User: The target is a carbonic anhydrase from Mucoromycotina: MFPATTEFDPQRFAKDPQSNKDDKTYKESTTMEPLVLTSQNSNANNDEDCHCGTPATISRFDPNDSSLDGLLMNNRRWVNSIIREDPLFFKNIALRQEPKLLWIGCSDSRAPANQLVQLGPGEIFVHRNIANVVNHSDLNCLSVIQYAVEVLKVEHIIVCGHYNCGGVAAAYGKQQYGLIDNWLRNIKDVYRLHQQELEELDNEEDRIRKLVELNAINSAKNVCHSTIVQNAWKNGRALTVHAWAYAIEDGLVRKLDWSVDNNTTLQHIYHH

The starting design is a 73-residue minibinder: SLLTKKEIDENVDDIDDQFFDLYDAAPSSEVYDLYEDFTTKLIDGQMKEDLDKQQDAVIEGYEAIREYRERNR

This is the structural model for those sequences.
């Protein structure tokens, strides 16, 4: 006979994009008593059976705990929640990985690919960098694209930018940050390519939001222009490249009306 | 096992909550080590689909919590 007690909900912590140290938006740690526990969830509701990430309302990281053992405790609870529903889950994904998607997104802590689209381990291949840039000389990103296309045989590549992107805003502005300014030149180049269109917008906020979209589309074009994607299409592979944008303030991902599965709309100088 | 899988899972959730409460109140390697021991035994029983092992892990988890609280009262 075990007494009822409070239950920790696994919770990833999320931060307000503004300075939130002075704003105590999180409350003191809540202990919830899941009378007869959440294990009474009906099988008709799959939200509790999702392997895609942590639900949560409670911070799972204590910055004053230099051991980081709390993170390892979080990890063990997560593993148990998966294995109780599927004892072979980790054995099976260890045998092979067969994602259908490559995600190219921003490193911004508020834009985690798996959680945004509710996909779990093994379901999505991910590359992230500052401002989701695809550069033809960046062997890091290009190697990820090659592995996804040629080895994993993904069917979709999603370049997902996000509004309120610090890298895009920094590229628009005049402040200098050092080494990263060389990376940001990639975004300034996008600005230059679209300068007339951008400068027709009356205010800076609209220009920066449009630059977010143009930068994501430019990266998606560069994916298509890559020798990897060109060869895949030449060989008859079904492969679609998409440009999306995520809005931090509402949590929604949205299409940018740019989706390409062949060379028809691309300049002929890139075609294989 | 005397407990069903559903009852075991309910007790696991309760044990998890208690270990996290202990850790959040006073983070320590001792609390982590006890939780690691509990979860290692539990996961082994789950992967083998062995309800008796899972039940044993639950019993040992509650005993570990009780003994820890007595030592640290």
């Amino acid at each position: 006979m075990f007494p009822a007690t409070t239950e920790f909900d696994p919770q990833r912590f999320a931060k307000d994009p503004q300075s939130n140290k002075d704003d105590k938006t999180y409350k003191e740690s809540t202990t919830m008593e899941p009378l007869v526990l959440t294990s009474q969830n009906s099988n008709a509701n799959n939200d509790e059976d999702c392997h895609c990430g942590t639900p949560a309302t409670i911070s799972r990281f204590d910055p004053n705990d230099s051991s980081l053992d709390g993170l390892l405790m979080n990890n063990r609870r997560w593993v148990n929640s998966i294995i109780r529903e599927d004892p072979l889950f980790f054995k099976n994904i260890a045998l092979r990985q067969e994602p259908k998607l490559l995600w190219i997104g921003c490193s911004d802590s508020r834009a985690p690919a798996n959680q945004l689209v509710q996909l779990g381990p093994g379901e999505i291949f991910v590359h992230r960098n500052i401002a989701n840039v695809v550069n033809h000389s960046d062997l890091n990103c290009l190697s990820v694209i090659q592995y996804a296309v040629e080895v994993l045989k993904v069917e979709h590549i999603i370049v997902c930018g996000h509004y309120n992107c610090g890298g895009v805003a920094a590229a628009y502005g005049k402040q200098q940050y050092g080494l990263i300014d060389n990376w940001l030149r990639n975004i300034k180049d996008v600005y230059r390519l679209h300068q007339q269109e951008l400068e027709e917008l009356d205010n800076e906020e609209d220009r920066i939001r449009k630059l977010v979209e143009l930068n994501a589309i430019n990266s998606a074009k560069n994916v298509c222009h890559s020798t990897i994607v060109q060869n895949a299409w030449k060989n008859g592979r079904a492969l679609t490249v998409h440009a999306w944008a995520y809005a931090i303030e509402d949590g929604l991902v949205r299409k940018l009306d740019w989706s390409v599965d062949n060379n028809t709309t691309l300049q002929h100088i890139y075609h294989h | 096992s005397l407990l069903t899988k559903k009852e075991i899972d309910e007790n696991v959730d309760d044990i998890d909550d208690q270990f996290f409460d202990l850790y959040d109140a006073a983070p320590s390697s001792e609390v982590y080590d006890l939780y690691e021991d509990f979860t290692t035994k539990l996961i082994d029983g789950q992967m083998k689909e062995d309800l008796d092992k899972q039940q044993d892990a639950v019993i040992e988890g509650y005993e570990a919590i009780r003994e820890y609280r007595e030592r640290n009262r």

How does it sit on the target?

Advisor: All structures and binding outcomes here are computed, not measured. The binder's first two helices lie against a helical stretch of the target and its flanking loops.

In helix 1, Phe20 and Tyr23 rest on the target's Met73, Tyr23 hydrogen-bonds to target Asp65 and Ser67, and Asp13 forms a salt bridge with target Arg84. In helix 2, Tyr32 and Tyr35 also meet Met73, while Glu36, Thr39 and Thr40 hold the target's Arg76. Farther along, the binder's Ile43, Gln46 and Met47 cover the area around target Val79 and Ile83.

User: Taking the best design so far as the parent each time, what is the expected outcome of glutamate in place of the binder's Asp21?

Advisor: Binding is likely comparable to the parent's. Neither acidic side chain keeps a contact with the target from this helix 1 position, so the extra length has little to act on, though the pose shifts. Asp21 stays.

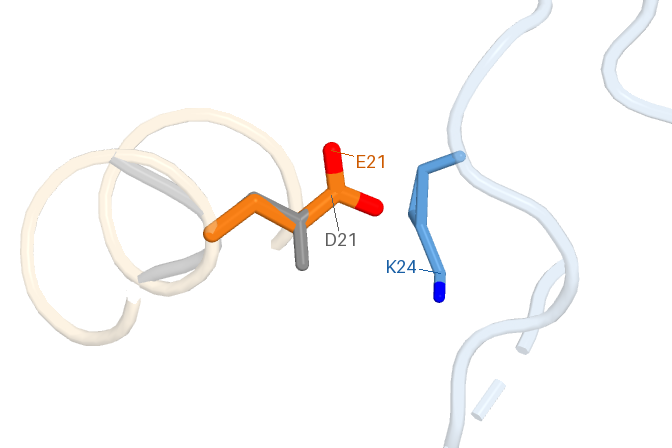
Glutamate in place of Asp21, shown with target Lys24, with the old side chain gray, the new one orange and the target blue. The close-ups each come from a single predicted structure, whose polar contacts are dashed; the text counts only contacts that most of the models share.

User: Is methionine in place of Gln46 favourable or unfavourable for binding?

Advisor: Neither; the prediction looks neutral. In helix 2, Gln46 hydrogen-bonds to target Asn80 and leans on Ile83. Methionine gives up that bond but touches both Ile83 and Arg84 of the target. With nearby contacts also rearranging, the gains and losses may cancel. Gln46 stays.

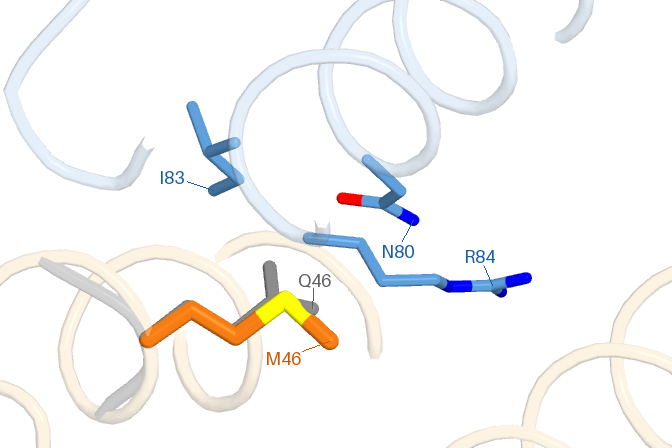
Methionine in place of Gln46, with target Asn80, Ile83 and Arg84.

User: Is the binder worse with aspartate in place of Asn11?

Advisor: No, it is predicted to bind about the same. This helix 1 position has no lasting hold on the target as either an amide or an acid, which may be why the added charge matters little. The parent is unchanged.

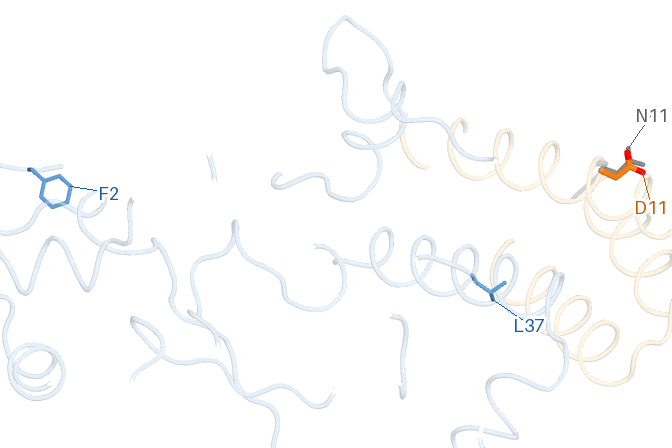
Aspartate in place of Asn11, with target Phe2 and Leu37.

User: Suppose someone puts lysine in place of Asp14. Would that be an upgrade?

Advisor: No, the prediction is more of a wash. Asp14, in helix 1, only grazes the target's Phe2, and lysine brushes its Thr6 and Glu7 as well. Such glancing contacts seem too slight for even a charge reversal to count. Asp14 is retained.

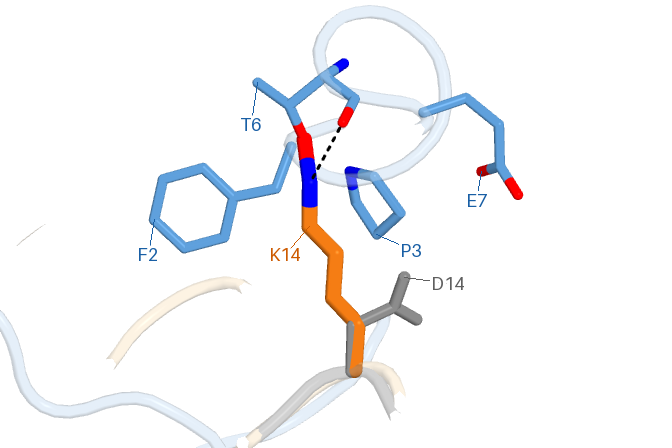
Lysine in place of Asp14, with target Phe2, Pro3, Thr6 and Glu7.

User: What is expected from tryptophan in place of Asp9?

Advisor: Binding is predicted to improve. Asp9, in helix 1, lies against target Arg84. Tryptophan keeps that contact, adds a backbone hydrogen bond to the same arginine and reaches target Asn80. Its broad ring plausibly gives the arginine's long chain and flat tip more surface to rest on.

As the pose shifts, the binder's Gln46 trades its hydrogen bond with Asn80 for one to the backbone of target Ile83, and also meets target Pro87. This variant becomes the parent.

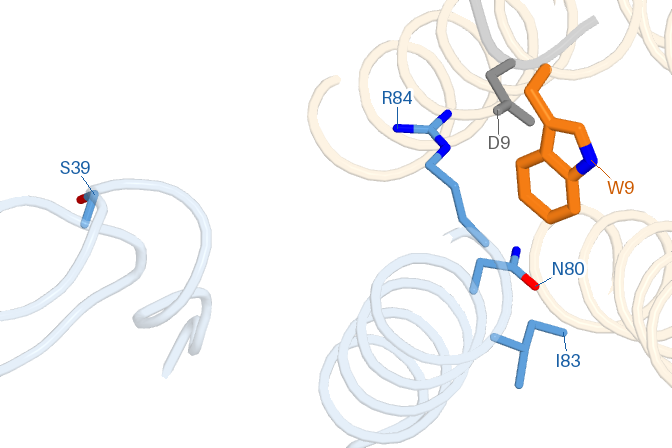
Tryptophan in place of Asp9, with target Ser39, Asn80, Ile83 and Arg84.

User: Is isoleucine in place of Val58 favourable or unfavourable?

Advisor: Unfavourable, by the prediction. Neither residue holds onto the target from this spot in helix 3, yet the binder moves and its Gln46 loses the bond to target Ile83 and the contact with target Pro87. The larger side chain may disturb how the binder's own helices fit together. Val58 stays.

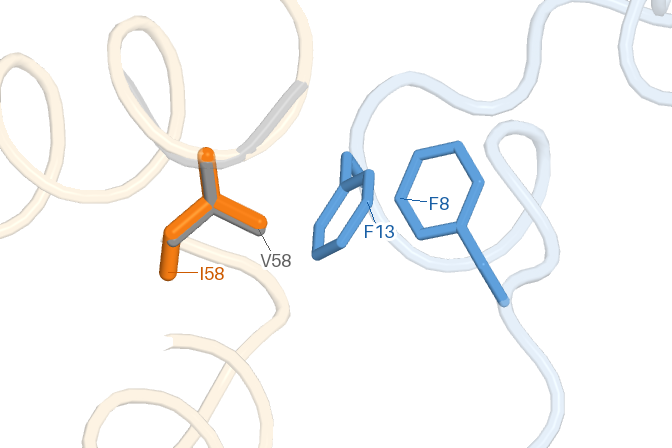
Isoleucine in place of Val58, with target Phe8 and Phe13.

User: Is the binder worse than the parent with tryptophan in place of Phe20?

Advisor: Yes, it is expected to bind worse. In the parent, this helix 1 ring nestles among the target's Arg60, Met73, Asn74 and Arg77. Tryptophan keeps all but Arg60, and the binder's neighbouring Tyr23 loses its hydrogen bond to target Ser67. The bigger ring may push a well-fitted patch out of alignment. Phe20 is kept.

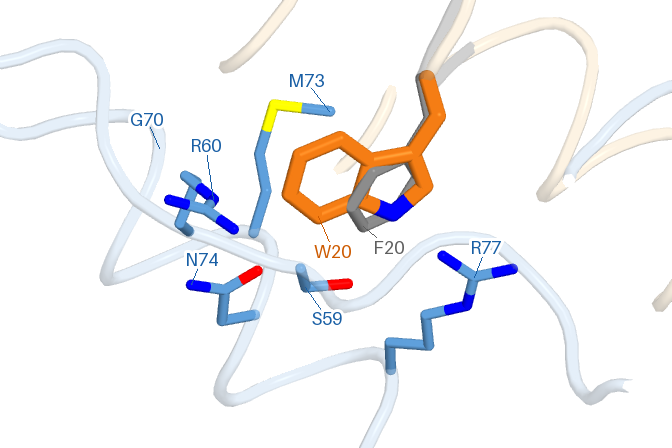
Tryptophan in place of Phe20, with target Arg60, Met73, Asn74 and Arg77.

User: Would isoleucine in place of Tyr23 be an upgrade?

Advisor: No, a large predicted downgrade. From helix 1, Tyr23 lies across the target's Asp65, Asp69, Gly70 and Met73, and hydrogen-bonds to its Asp65, Ser67 and the Gly70 backbone. The variant cannot be placed reliably, so its contacts are unknown. Isoleucine has neither a flat ring nor a hydroxyl, which suggests that an anchor is lost. Tyr23 stays.

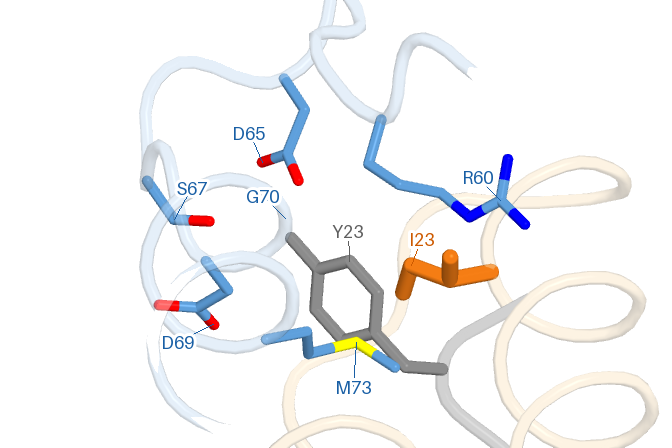
Isoleucine in place of Tyr23, with target Asp65, Ser67, Asp69, Gly70 and Met73.

User: How is tyrosine in place of Gln46 expected to compare with the parent?

Advisor: Binding is predicted to be severely impaired. The parent's Gln46 touches target Ile83 and Pro87 and bonds to the Ile83 backbone. With tyrosine, no trustworthy arrangement of the complex emerges, so there are no new contacts to explain the drop. The substitution is discarded.

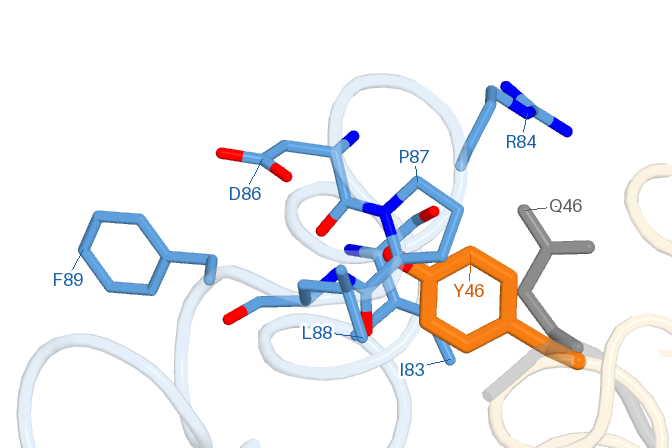
Tyrosine in place of Gln46, with target Ile83, Arg84 and Pro87.

User: Is leucine in place of Pro27 favourable or unfavourable?

Advisor: Favourable, as modelled. Pro27, in the loop between the first two helices, only skims target Asp65. Leucine settles against the target's loop residues Asp62, Asn64 and Asp65. These are polar, but their carbon atoms still offer packing surface, and leucine's longer reach probably exploits it.

The binder's Gln46 lets go of target Pro87 and the Ile83 backbone, so those contacts appear dispensable. Leu27 joins Trp9 in the parent.

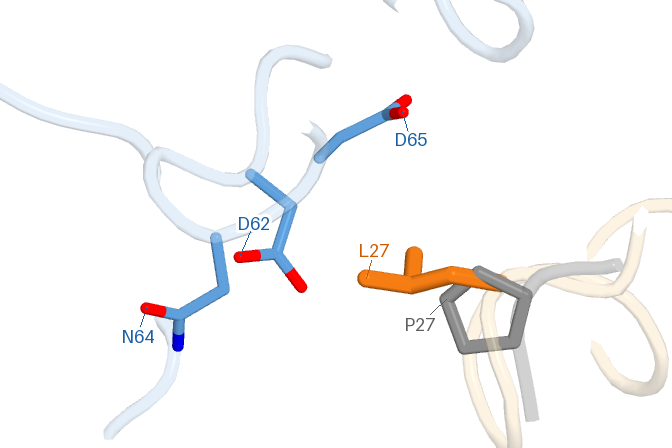
Leucine in place of Pro27, with target Asp62, Asn64 and Asp65.

User: Is the binder worse with valine in place of Ala57?

Advisor: No, it is predicted to bind better. Neither residue makes a stable contact with the target from helix 3, and in the shifted pose the binder's Met47 even leaves target Ile83. The contacts do not explain the gain, though better packing within the binder is one possibility. Val57 is carried forward.

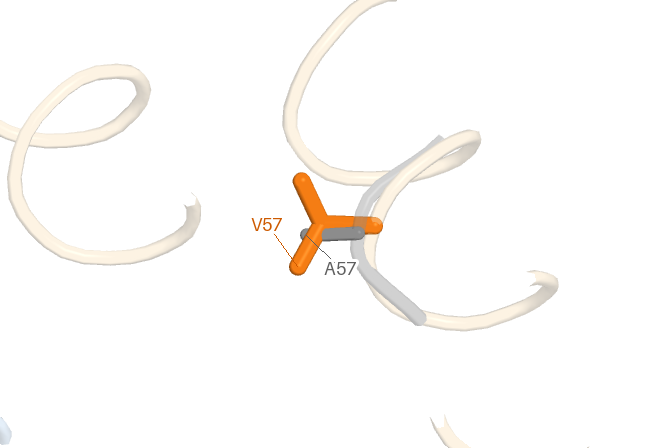
Valine in place of Ala57, with no target residue near enough to show.

User: Suppose someone puts arginine in place of Tyr32. Is that an upgrade?

Advisor: No, a predicted downgrade. Tyr32, in helix 2, covers the target's Asp69, Leu72 and Met73. Arginine gains a salt bridge to Asp69 but abandons Leu72. Elsewhere, the binder's Glu36 loses its salt bridge to target Arg76, and its Tyr23 loses the bond to target Gly70. The new charge pair apparently cannot repay the lost ring packing and the disruption nearby. Tyr32 stays.

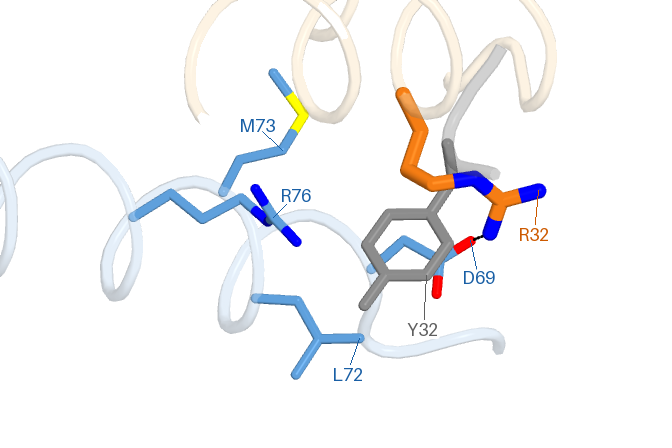
Arginine in place of Tyr32, with target Asp69, Leu72, Met73 and Arg76.

User: What is the expected outcome of glutamate in place of Asp24?

Advisor: Likely comparable to the parent. There, Asp24 in helix 1 forms a salt bridge with target Arg60, whereas glutamate finds no steady partner. Either the bridge is worth little, or new contacts offset its loss, such as the binder's Leu42 meeting target Asn80. Asp24 is retained.

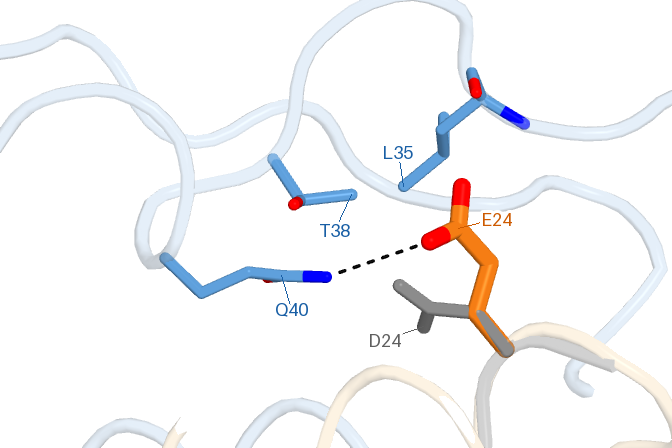
Glutamate in place of Asp24, with target Leu35, Thr38 and Gln40.

User: Is tyrosine in place of Val58 favourable or unfavourable?

Advisor: Strongly unfavourable in the prediction. The position again stays clear of lasting target contact, and the binder's Leu27 slips off target Asp62, which seems too little to explain so large a fall. Together with the isoleucine result, it suggests limited room within the binder, with more bulk doing more harm. Val58 stays.

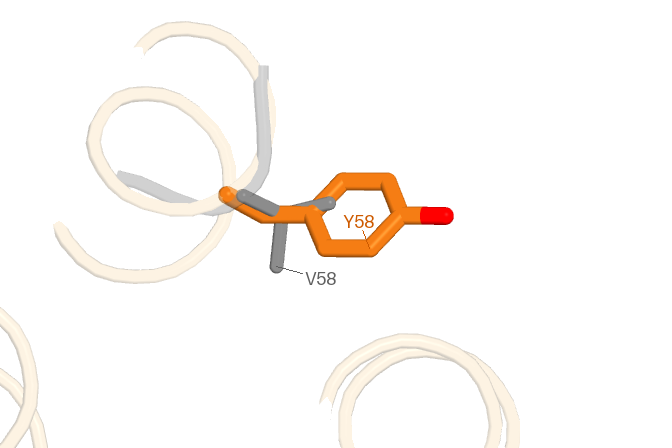
Tyrosine in place of Val58, with no target residue near enough to show.

User: Is the binder worse with phenylalanine in place of Gln46?

Advisor: No, it is expected to bind better. In this parent, Gln46 touches only target Ile83, while phenylalanine spreads over the target's Asn80, Ile83 and Arg84. The binder's Trp9 exchanges target Asn80 for Glu85, and its Leu42 picks up Asn80. Phe46 is kept.

Since methionine is neutral here and tyrosine far worse, neither greasiness nor a ring alone seems sufficient. The site may suit a flat ring without a hydroxyl, although each of these substitutions is made in a different parent.

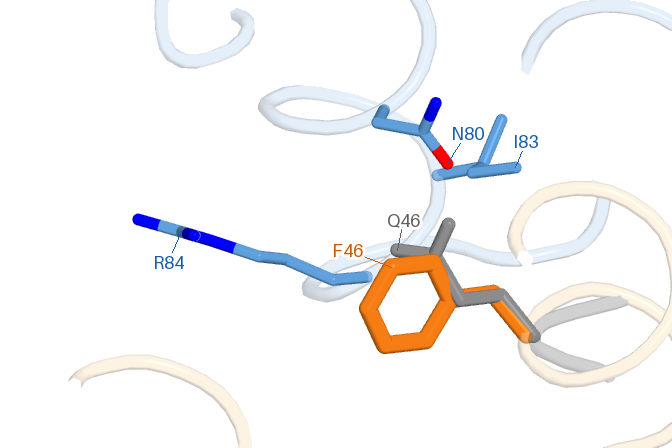
Phenylalanine in place of Gln46, with target Asn80, Ile83 and Arg84.

User: Which design comes out best overall?

Advisor: The one carrying Trp9, Leu27, Phe46 and Val57, which has a confidently modelled interface and is predicted to bind far better than the start: SLLTKKEIWENVDDIDDQFFDLYDAALSSEVYDLYEDFTTKLIDGFMKEDLDKQQDVVIEGYEAIREYRERNR

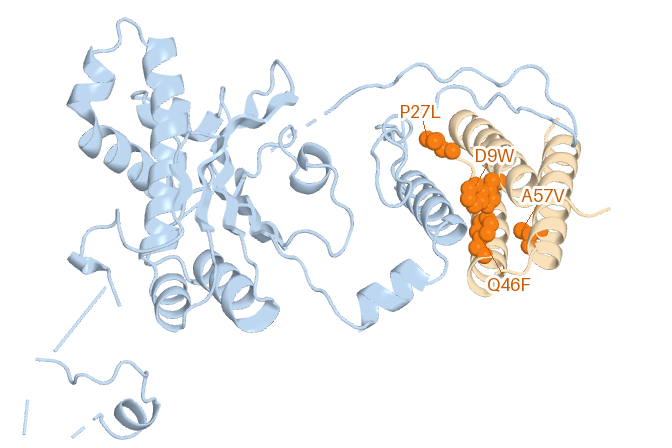
The final complex, with the target pale blue, the binder pale orange and the side chains that differ from the start as orange spheres.

User: What does this target want from a binder?

Advisor: The predictions favour aromatic rings around the target's Met73, supplied by the binder's Phe20, Tyr23, Tyr32 and Tyr35, with Tyr23 also hydrogen-bonding to the adjacent target loop. They favour generous nonpolar side chains at both ends of the site: Leu27 against target Asp62, Asn64 and Asp65, and Trp9 and Phe46 around target Arg84.

The target's Arg76 is met by the binder's Glu36, Thr39 and Thr40, and its Arg84 by binder Asp13, though no substitution tests these polar partners. Away from the interface, valine is preferred at binder positions 57 and 58.

In the binder, the predictions argue against a larger ring at 20, losing the tyrosine at 23 or 32, tyrosine at 46 and extra bulk at 58. They show little to gain from the polar swaps at 11, 14, 21 and 24.